Mutating a minibinder against a pyruvate:ferredoxin oxidoreductase domain

The target is a protein containing the pyrimidine binding domain of pyruvate flavodoxin/ferredoxin oxidoreductase. The site combines an exposed strand with a neighboring helix, mostly nonpolar surface bordered by charged residues.

Target sequence: MTDMKKEEQKVVAIDGNEAVVHVAYRVSEVCSIYPITPSSSMAESADVWAAAGATNIWGQVPDVIEMQSEGGAAGTAHGALQTGALTTTFTSSQGLMLMLPNMYKIAGELTATVFHVAARSLAAQALSIFGDHQDVMAARTTGYAMLSSASVQEAHDMALISHAATLRARVPFIHFFDGFRTSHEVNKIKLLTDGRSAQ

Starting binder, 85 residues: DNFDIDYRVNYEDYDVFLQLKELPRQFFRARLNGDSADDITDLLVQALRLASDAVFFYIGISENSLYFEMEDKRGQTIQILIRRR

Predicted starting complex, target first:
Amino acid sequence: MTDMKKEEQKVVAIDGNEAVVHVAYRVSEVCSIYPITPSSSMAESADVWAAAGATNIWGQVPDVIEMQSEGGAAGTAHGALQTGALTTTFTSSQGLMLMLPNMYKIAGELTATVFHVAARSLAAQALSIFGDHQDVMAARTTGYAMLSSASVQEAHDMALISHAATLRARVPFIHFFDGFRTSHEVNKIKLLTDGRSAQ
Amino acid sequence: DNFDIDYRVNYEDYDVFLQLKELPRQFFRARLNGDSADDITDLLVQALRLASDAVFFYIGISENSLYFEMEDKRGQTIQILIRRR
């Protein structure tokens, strides 16, 4: 299909958190959340959209379940995944550490899910950097695949790609992105409205 | 396009390394050309299938670079940095 007139796509002034949750909400049946800085705007957007009745690409309003802790959110995500629900969660680098016990179980079960982590990008400039990023190092042993993006447009695109890849590969993903650096940038992005994610 | 590619490899299975070193290059080129999300997803899934025994699998993406890292259960590693000139 031609996309020569992508002018139907809106130019939006959004940050990386909003770019990610735009995708994650629309492809998920369950969002297990605990609002924590800097990821909290993703959880808040999902909660607002669900309260307003916004539907995902499956024609359903996602079940946005707010928990009392990151461990609770990870446990709820694990439970939802066991029922076969398409499930995602949003957290920070610090919150990710509290999710590790559940993440080991999810990865050991080869369960498809994406944990979107609003933090600092681990892109190529961080090629040999793990001395200062102990939270990321701890998560690497869970068996999750890790995908990091460095711009608002890439965070939007990789959010979709991670959700598609997790389903095709049956490997859970951590999607890291820099929610602070991109929070005030105006970016022209192509909103992903095509329904090819069903595969 | 002109790419600087830096490999750091401590990996004994050369068939796996040869297949994995080509996929990150294809991924970076597809991203630069604006290929569809489906095409990029397919490349990522191929890399994950080759890394099925990996303890660690990481891709870092920026505007001008791609960093790929894999570590298997034996501690063998592949690290690939691709940068646009």

All structures and binding effects here come from computer prediction, not laboratory measurement. Each mutant is compared with the parent sequence, meaning the best design so far. Mutations are always in the binder.

The first mutant changes Ile61 to Gln. In binder strand 2, Ile61 packs against target Leu147 and Met158 and makes backbone hydrogen bonds with Ser148 and Ala150. Would you keep this variant or drop it?

Result: Drop it; predicted binding suffers badly. No reliable bound arrangement emerges. A polar amide probably suits this greasy patch poorly.

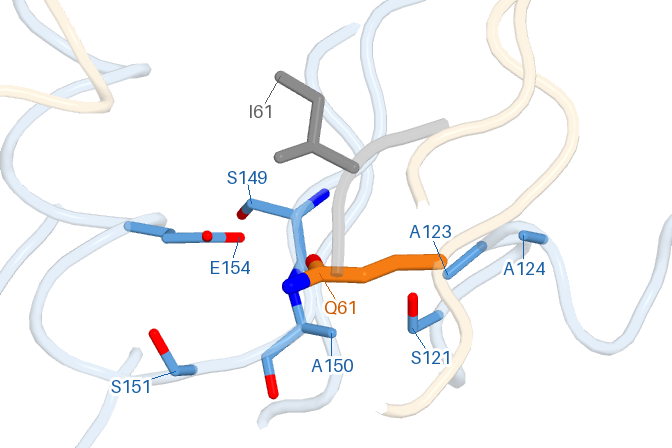
Ile61 to Gln, overlaid on the parent's pose near target Ser149, Ala150 and Glu154, with the old side chain gray, the new one orange and target residues blue. Throughout, dashed lines are the polar contacts of just the one model drawn; the discussion ignores those that don't recur across predictions.

Glu63, in a binder loop, only grazes target Glu154. After Glu63 to Arg, does the binder bind more or less avidly?

Result: Much less avidly, the prediction suggests, and its placement becomes uncertain. An opposite charge near Glu154 looks attractive on paper, and the contacts do not explain the loss.

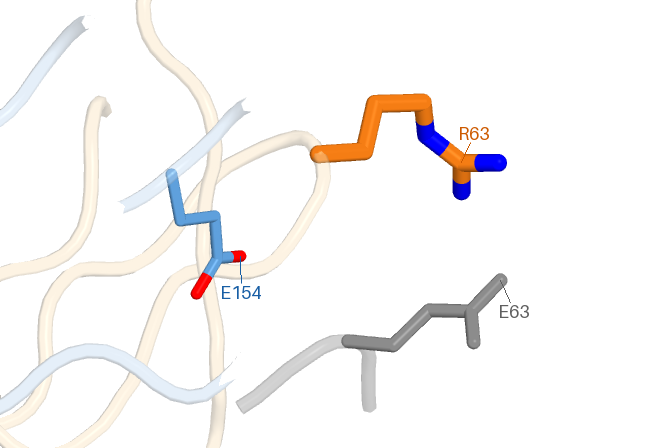
Glu63 to Arg, overlaid on the parent's pose beside target Glu154.

In binder helix 1, Asp15 to Glu, Phe28 to Tyr and Arg31 to Glu come together. Arg31 forms a salt bridge with target Glu154, while the others make no steady contact. Is this set expected to increase affinity?

Result: No; a large decrease is expected, with no dependable pose. Glu31 may repel Glu154, though its effect cannot be separated from the others.

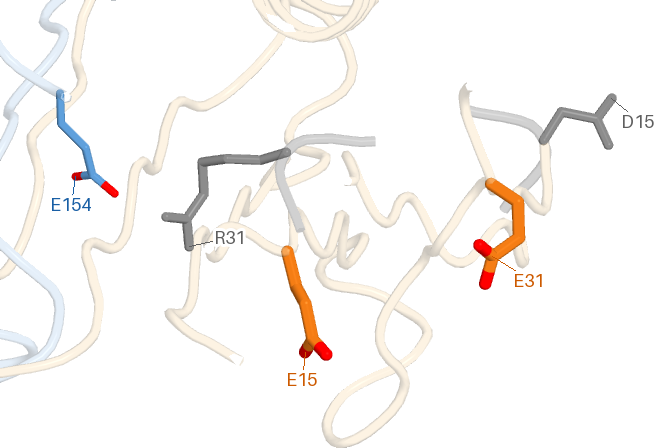
Arg31 to Glu and Asp15 to Glu, overlaid on the parent's pose with target Glu154.

Thr41, in binder helix 2, rests against target Ala164, Ala165 and Arg168. Would you keep the Thr41 to Trp variant or drop it?

Result: Drop it; computed binding is far poorer, and the binder finds no convincing position. The helices meet closely here, probably leaving too little room for an indole ring.

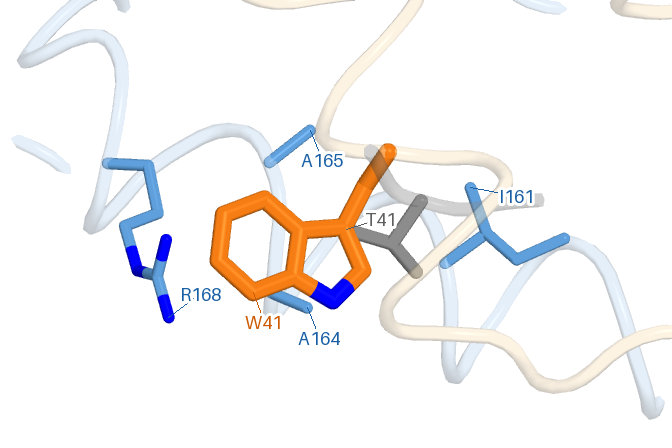
Thr41 to Trp, with target Ile161, Ala164, Ala165 and Arg168.

Another mutant combines Thr41 to Tyr, Leu44 to Val and Glu69 to Ile. Thr41 sits on the target helix, nearby Leu44 touches target Ala165 and Phe173, and Glu69 in strand 3 pairs with target Arg140. Does it bind more or less avidly?

Result: Far less avidly, as modelled. Tyr41 contacts Ala164 and Ala165 and hydrogen bonds to Arg168, Val44 shifts to Ile161, and Ile69 meets Phe130. Binder Asp38 and Asp42 lose their salt bridges to Arg168, and Val45 leaves Ala165. Helix 2 seems to be displaced, though no single mutation can be blamed.

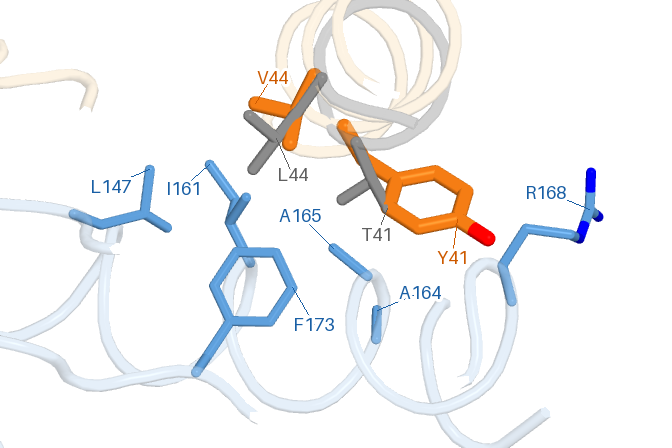
Thr41 to Tyr and Leu44 to Val, with target Ile161, Ala165, Arg168 and Phe173.

Ile61, the strand residue lying on target Leu147 and Met158, now becomes Arg. Is this expected to increase affinity?

Result: No; a steep fall is expected, and the complex cannot be placed with confidence. As with Gln, the likely trouble is a polar group against nonpolar side chains, here with a charge and extra length.

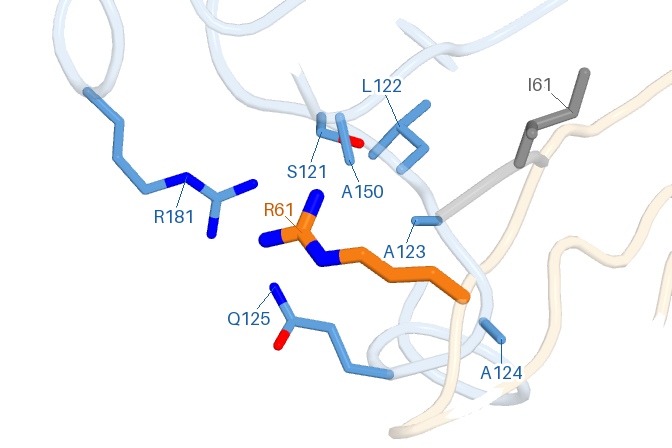
Ile61 to Arg, overlaid on the parent's pose near target Ala123, Ala124, Ala150 and Arg181.

Asp38, in binder helix 2, makes a salt bridge with target Arg168. Would you keep the Asp38 to Trp variant or drop it?

Result: Drop it; predicted binding weakens sharply, leaving no trustworthy pose. Trp removes the negative charge and adds bulk, and either could unsettle the helix.

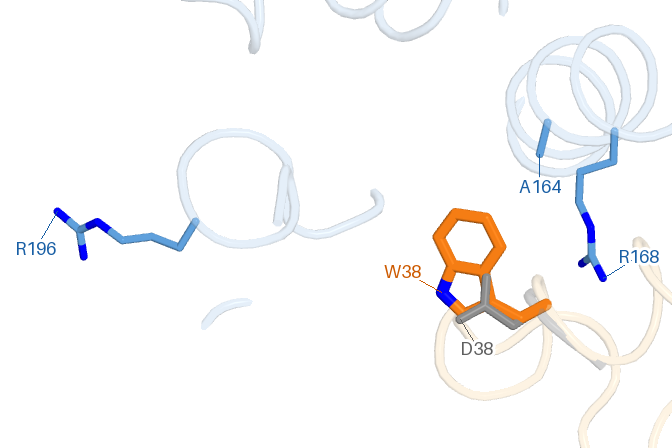
Asp38 to Trp, with target Ala164, Arg168 and Arg196.

Phe57 to Ile, Ile61 to Arg and Glu71 to Ile are made together. In strand 2, Phe57 touches target Ala145 and bonds to the Met146 backbone, while Ile61 covers Leu147 and Met158. In strand 3, Glu71 pairs with target Arg140. Is binding more or less avid?

Result: Much less avid, by prediction, with the pose again unresolved. Arg61 does this alone, so little can be learned about the other mutations.

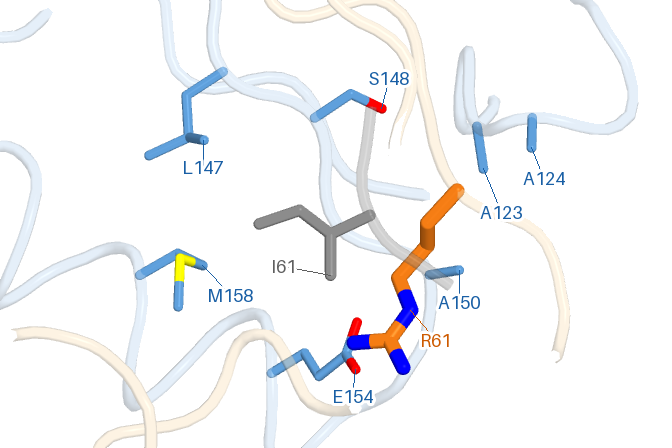
Ile61 to Arg in the triple mutant, overlaid on the parent's pose near target Leu147, Glu154 and Met158.

The next mutant carries Arg31 to Thr, Ile61 to Val and Ser62 to Asp. Arg31 pairs with target Glu154, Ile61 packs on Leu147 and Met158, and its strand neighbor Ser62 brushes Ala150 and Glu154. Is an increase in affinity expected?

Result: Yes, an increase is expected, and all three mutations enter the parent sequence. Thr31 gives up the salt bridge and just reaches Met158, which binder Phe27 now packs against. Asp62 settles on Ala150. Val61 retains only its backbone bonding to Ser148, and binder Phe57 leaves Ala145. A shorter residue 31 may let helix 1 approach Met158, but the credit belongs to the set.

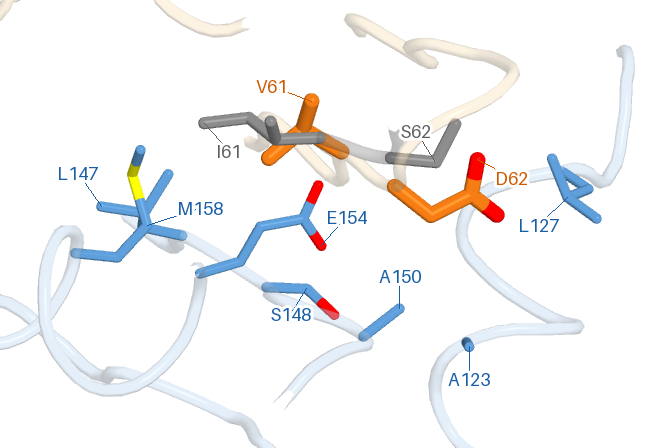
Ile61 to Val and Ser62 to Asp, with target Leu147, Ser148, Ala150 and Met158.

Gln79, in binder strand 4, has no lasting contact with the target. Would you keep the Gln79 to Ile variant or drop it?

Result: Drop it; modelled binding suffers greatly, and no firm pose remains. The contacts offer no explanation.

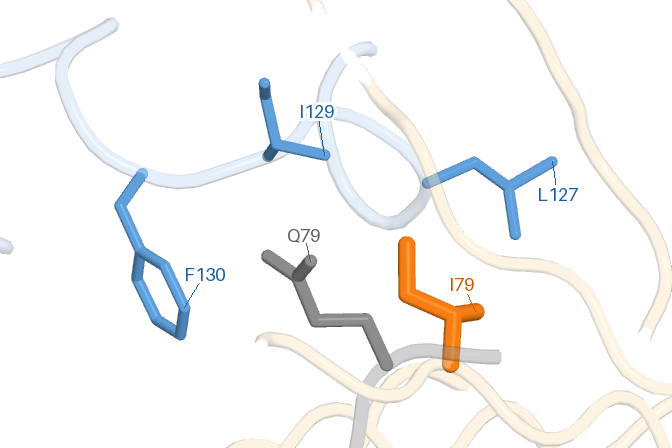
Gln79 to Ile, with target Leu127, Ile129 and Phe130.

Asp42 to Leu, Tyr58 to Phe and Glu63 to Leu arrive together. In this parent, Asp42 only skims target Arg168, Tyr58 in strand 2 lies on Val136, Met146 and Ser148, and Glu63 has a backbone hydrogen bond to Glu154. Does the mutant bind more or less avidly?

Result: Far less avidly, it seems from the prediction, which cannot place the binder securely. Each mutation removes a polar group, but which removal matters is unclear.

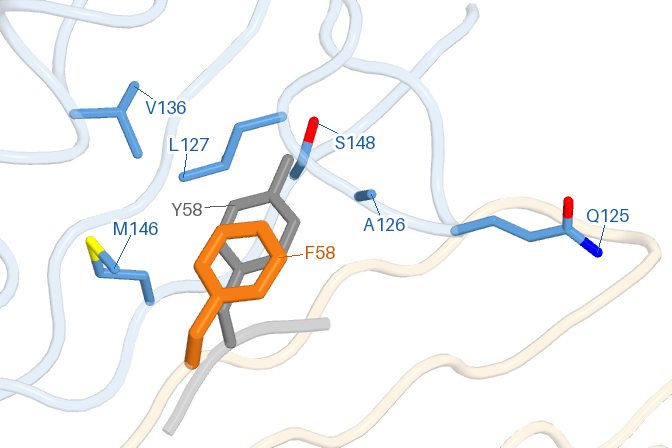
Tyr58 to Phe, with target Val136, Met146 and Ser148.

Consider Thr41 to Tyr with Ile59 to Met and Leu81 to Met. Thr41 touches target Ala164, Ala165 and Arg168. Ile59 in strand 2 packs on Leu147 and bonds to the backbone of Met146 and Ser148, and Leu81 in strand 4 touches Leu127. Is affinity expected to rise?

Result: No; a large drop is expected. Tyr41 lies on Ile161, Ala164 and Ala165, Met59 keeps the backbone bonds but loses Leu147, and Met81 moves to Ala124. Binder Asp38 loses its salt bridge, Leu44 and Val45 leave Ala165, and Arg49 comes near the like-charged Arg168. Similar losses in the earlier Tyr41 mutant suggest that the ring wedges the helices apart, although Tyr41 is not tested alone.

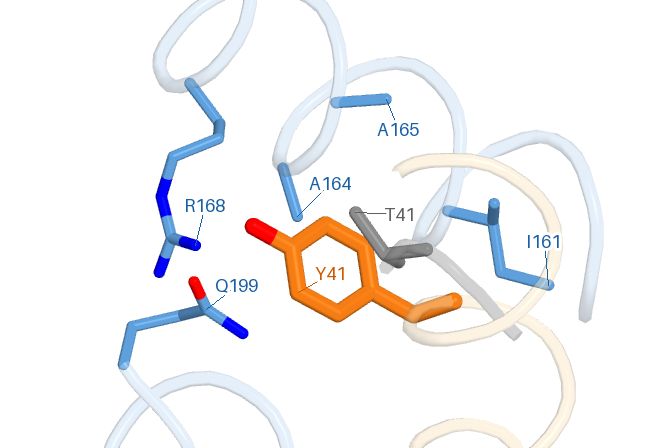
Thr41 to Tyr, with target Ile161, Ala164, Ala165 and Arg168.

Val61 holds the target only through backbone bonding to Ser148. Would you keep the Val61 to Ile variant, which restores the starting residue, or drop it?

Result: Keep it; predicted binding improves, making this the parent sequence, with Thr31 and Asp62 retained. Ile61 packs against Ser149 and Met158 and regains the backbone bond to Ala150, while binder Arg49 loses a hydrogen bond to the Arg168 backbone. The extra carbon probably fills space that Val leaves empty. The earlier gain thus seems to come from Thr31, Asp62 or both.

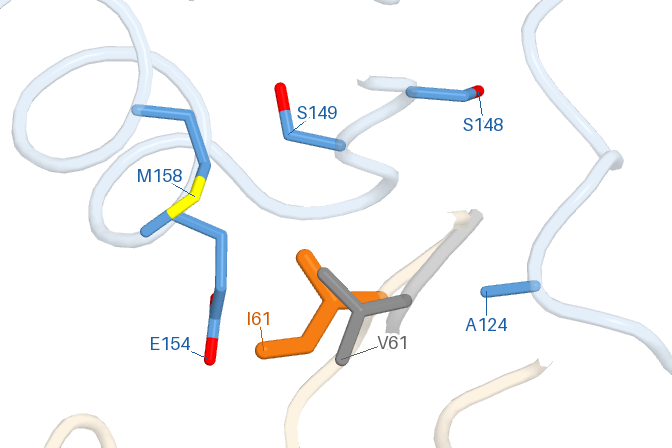
Val61 to Ile, with target Ser148, Ser149, Glu154 and Met158.

Tyr58 spans target Val136, Met146 and Ser148. After Tyr58 to Ile, does the binder bind more or less avidly?

Result: Much less avidly, as computed. Ile58 reaches only Met146, and binder Phe56 also loses Val136. Arg49 regains its bond to the Arg168 backbone and Glu63 moves away from the like-charged Glu154, evidently without making up the loss. A short, branched side chain probably cannot cover the surface that Tyr does.

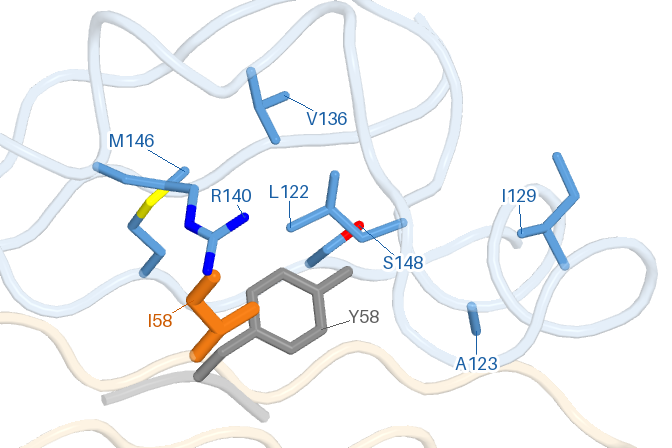
Tyr58 to Ile, with target Val136, Arg140, Met146 and Ser148.

Arg49 to Trp in helix 2 accompanies Gly60 to Ala in strand 2 and Glu69 to Asp in strand 3. Arg49 grazes target Arg168, Gly60 grazes Ala124 and Ser148, and Glu69 forms a salt bridge with Arg140. Is this expected to increase affinity?

Result: No; essentially no change is expected, and the parent stays. Trp49 lightly touches Arg168 and Ala169, Ala60 brushes Ser148, and the shorter Asp69 loses steady contact. That salt bridge may be dispensable, perhaps because Glu71 also pairs with Arg140, or the mutations may offset each other.

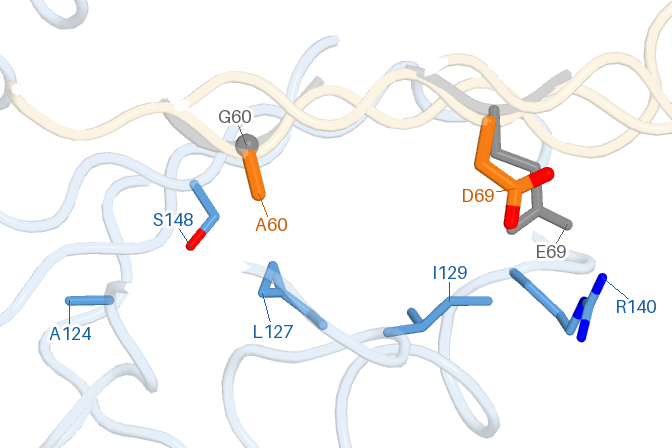
Gly60 to Ala and Glu69 to Asp, with target Ala124, Arg140 and Ser148.

Asp38 to Tyr, Asp42 to Val and Glu71 to Arg alter residues that form salt bridges, the aspartates with target Arg168 and the glutamate with Arg140. Would you keep this variant or drop it?

Result: Drop it; predicted binding is far worse, with no credible pose. Removing acids opposite Arg168 and putting a positive charge near Arg140 probably spoils the charge match, though the individual shares are unknown.

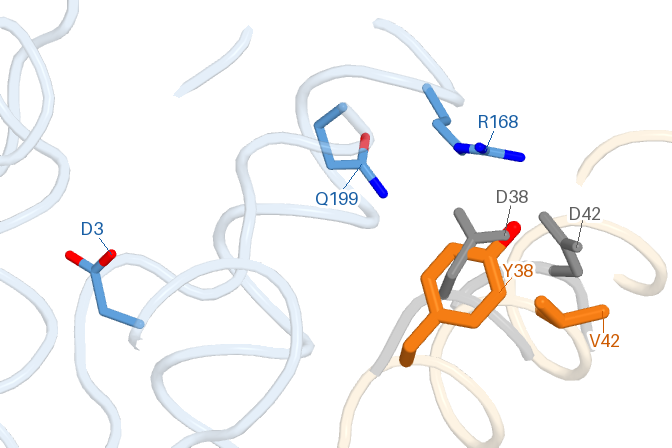
Asp38 to Tyr and Asp42 to Val, with target Asp3, Arg168 and Gln199.

The best design is the parent produced by Val61 to Ile. It differs from the start only by Arg31 to Thr and Ser62 to Asp, and is predicted to bind far better, with a confidently modelled interface.

Final binder: DNFDIDYRVNYEDYDVFLQLKELPRQFFRATLNGDSADDITDLLVQALRLASDAVFFYIGIDENSLYFEMEDKRGQTIQILIRRR

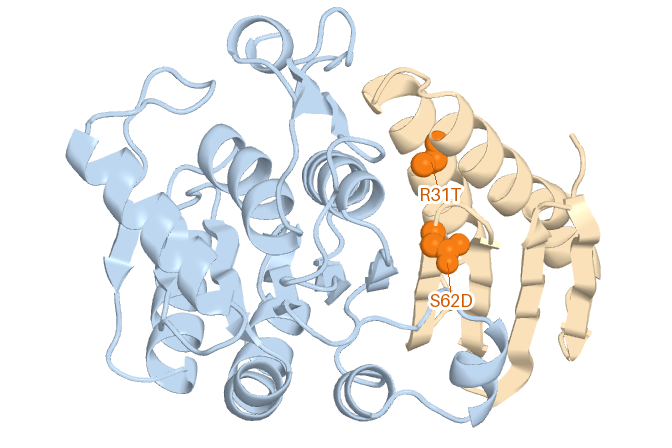
The final complex, with the target pale blue, the binder pale orange and side chains that differ from the start as orange spheres.

The predictions favor a binder strand that pairs, through residues 57, 59 and 61, with the target backbone at Met146, Ser148 and Ala150. Position 61 does best with Ile against target Met158; Val is poorer, and Gln and Arg are strongly disfavored. Position 58 prefers Tyr to Ile, covering target Val136 and Met146 alongside binder Phe56.

On helix 2, they favor compact Thr41 against target Ala164 and Ala165, with nonpolar Ile40, Leu44, Val45 and Leu48 completing the packing. Acids at binder positions 38 and 42 face target Arg168, and Glu71 faces Arg140, where Glu69 seems less important. Thr31 with Asp62 is favored, in a pose where binder Phe27 reaches Met158.

The modelled results argue against large rings at 38 or 41, stripping away the acids that face the target's arginines, and both Arg63 and Ile79, whose costs the contacts do not explain.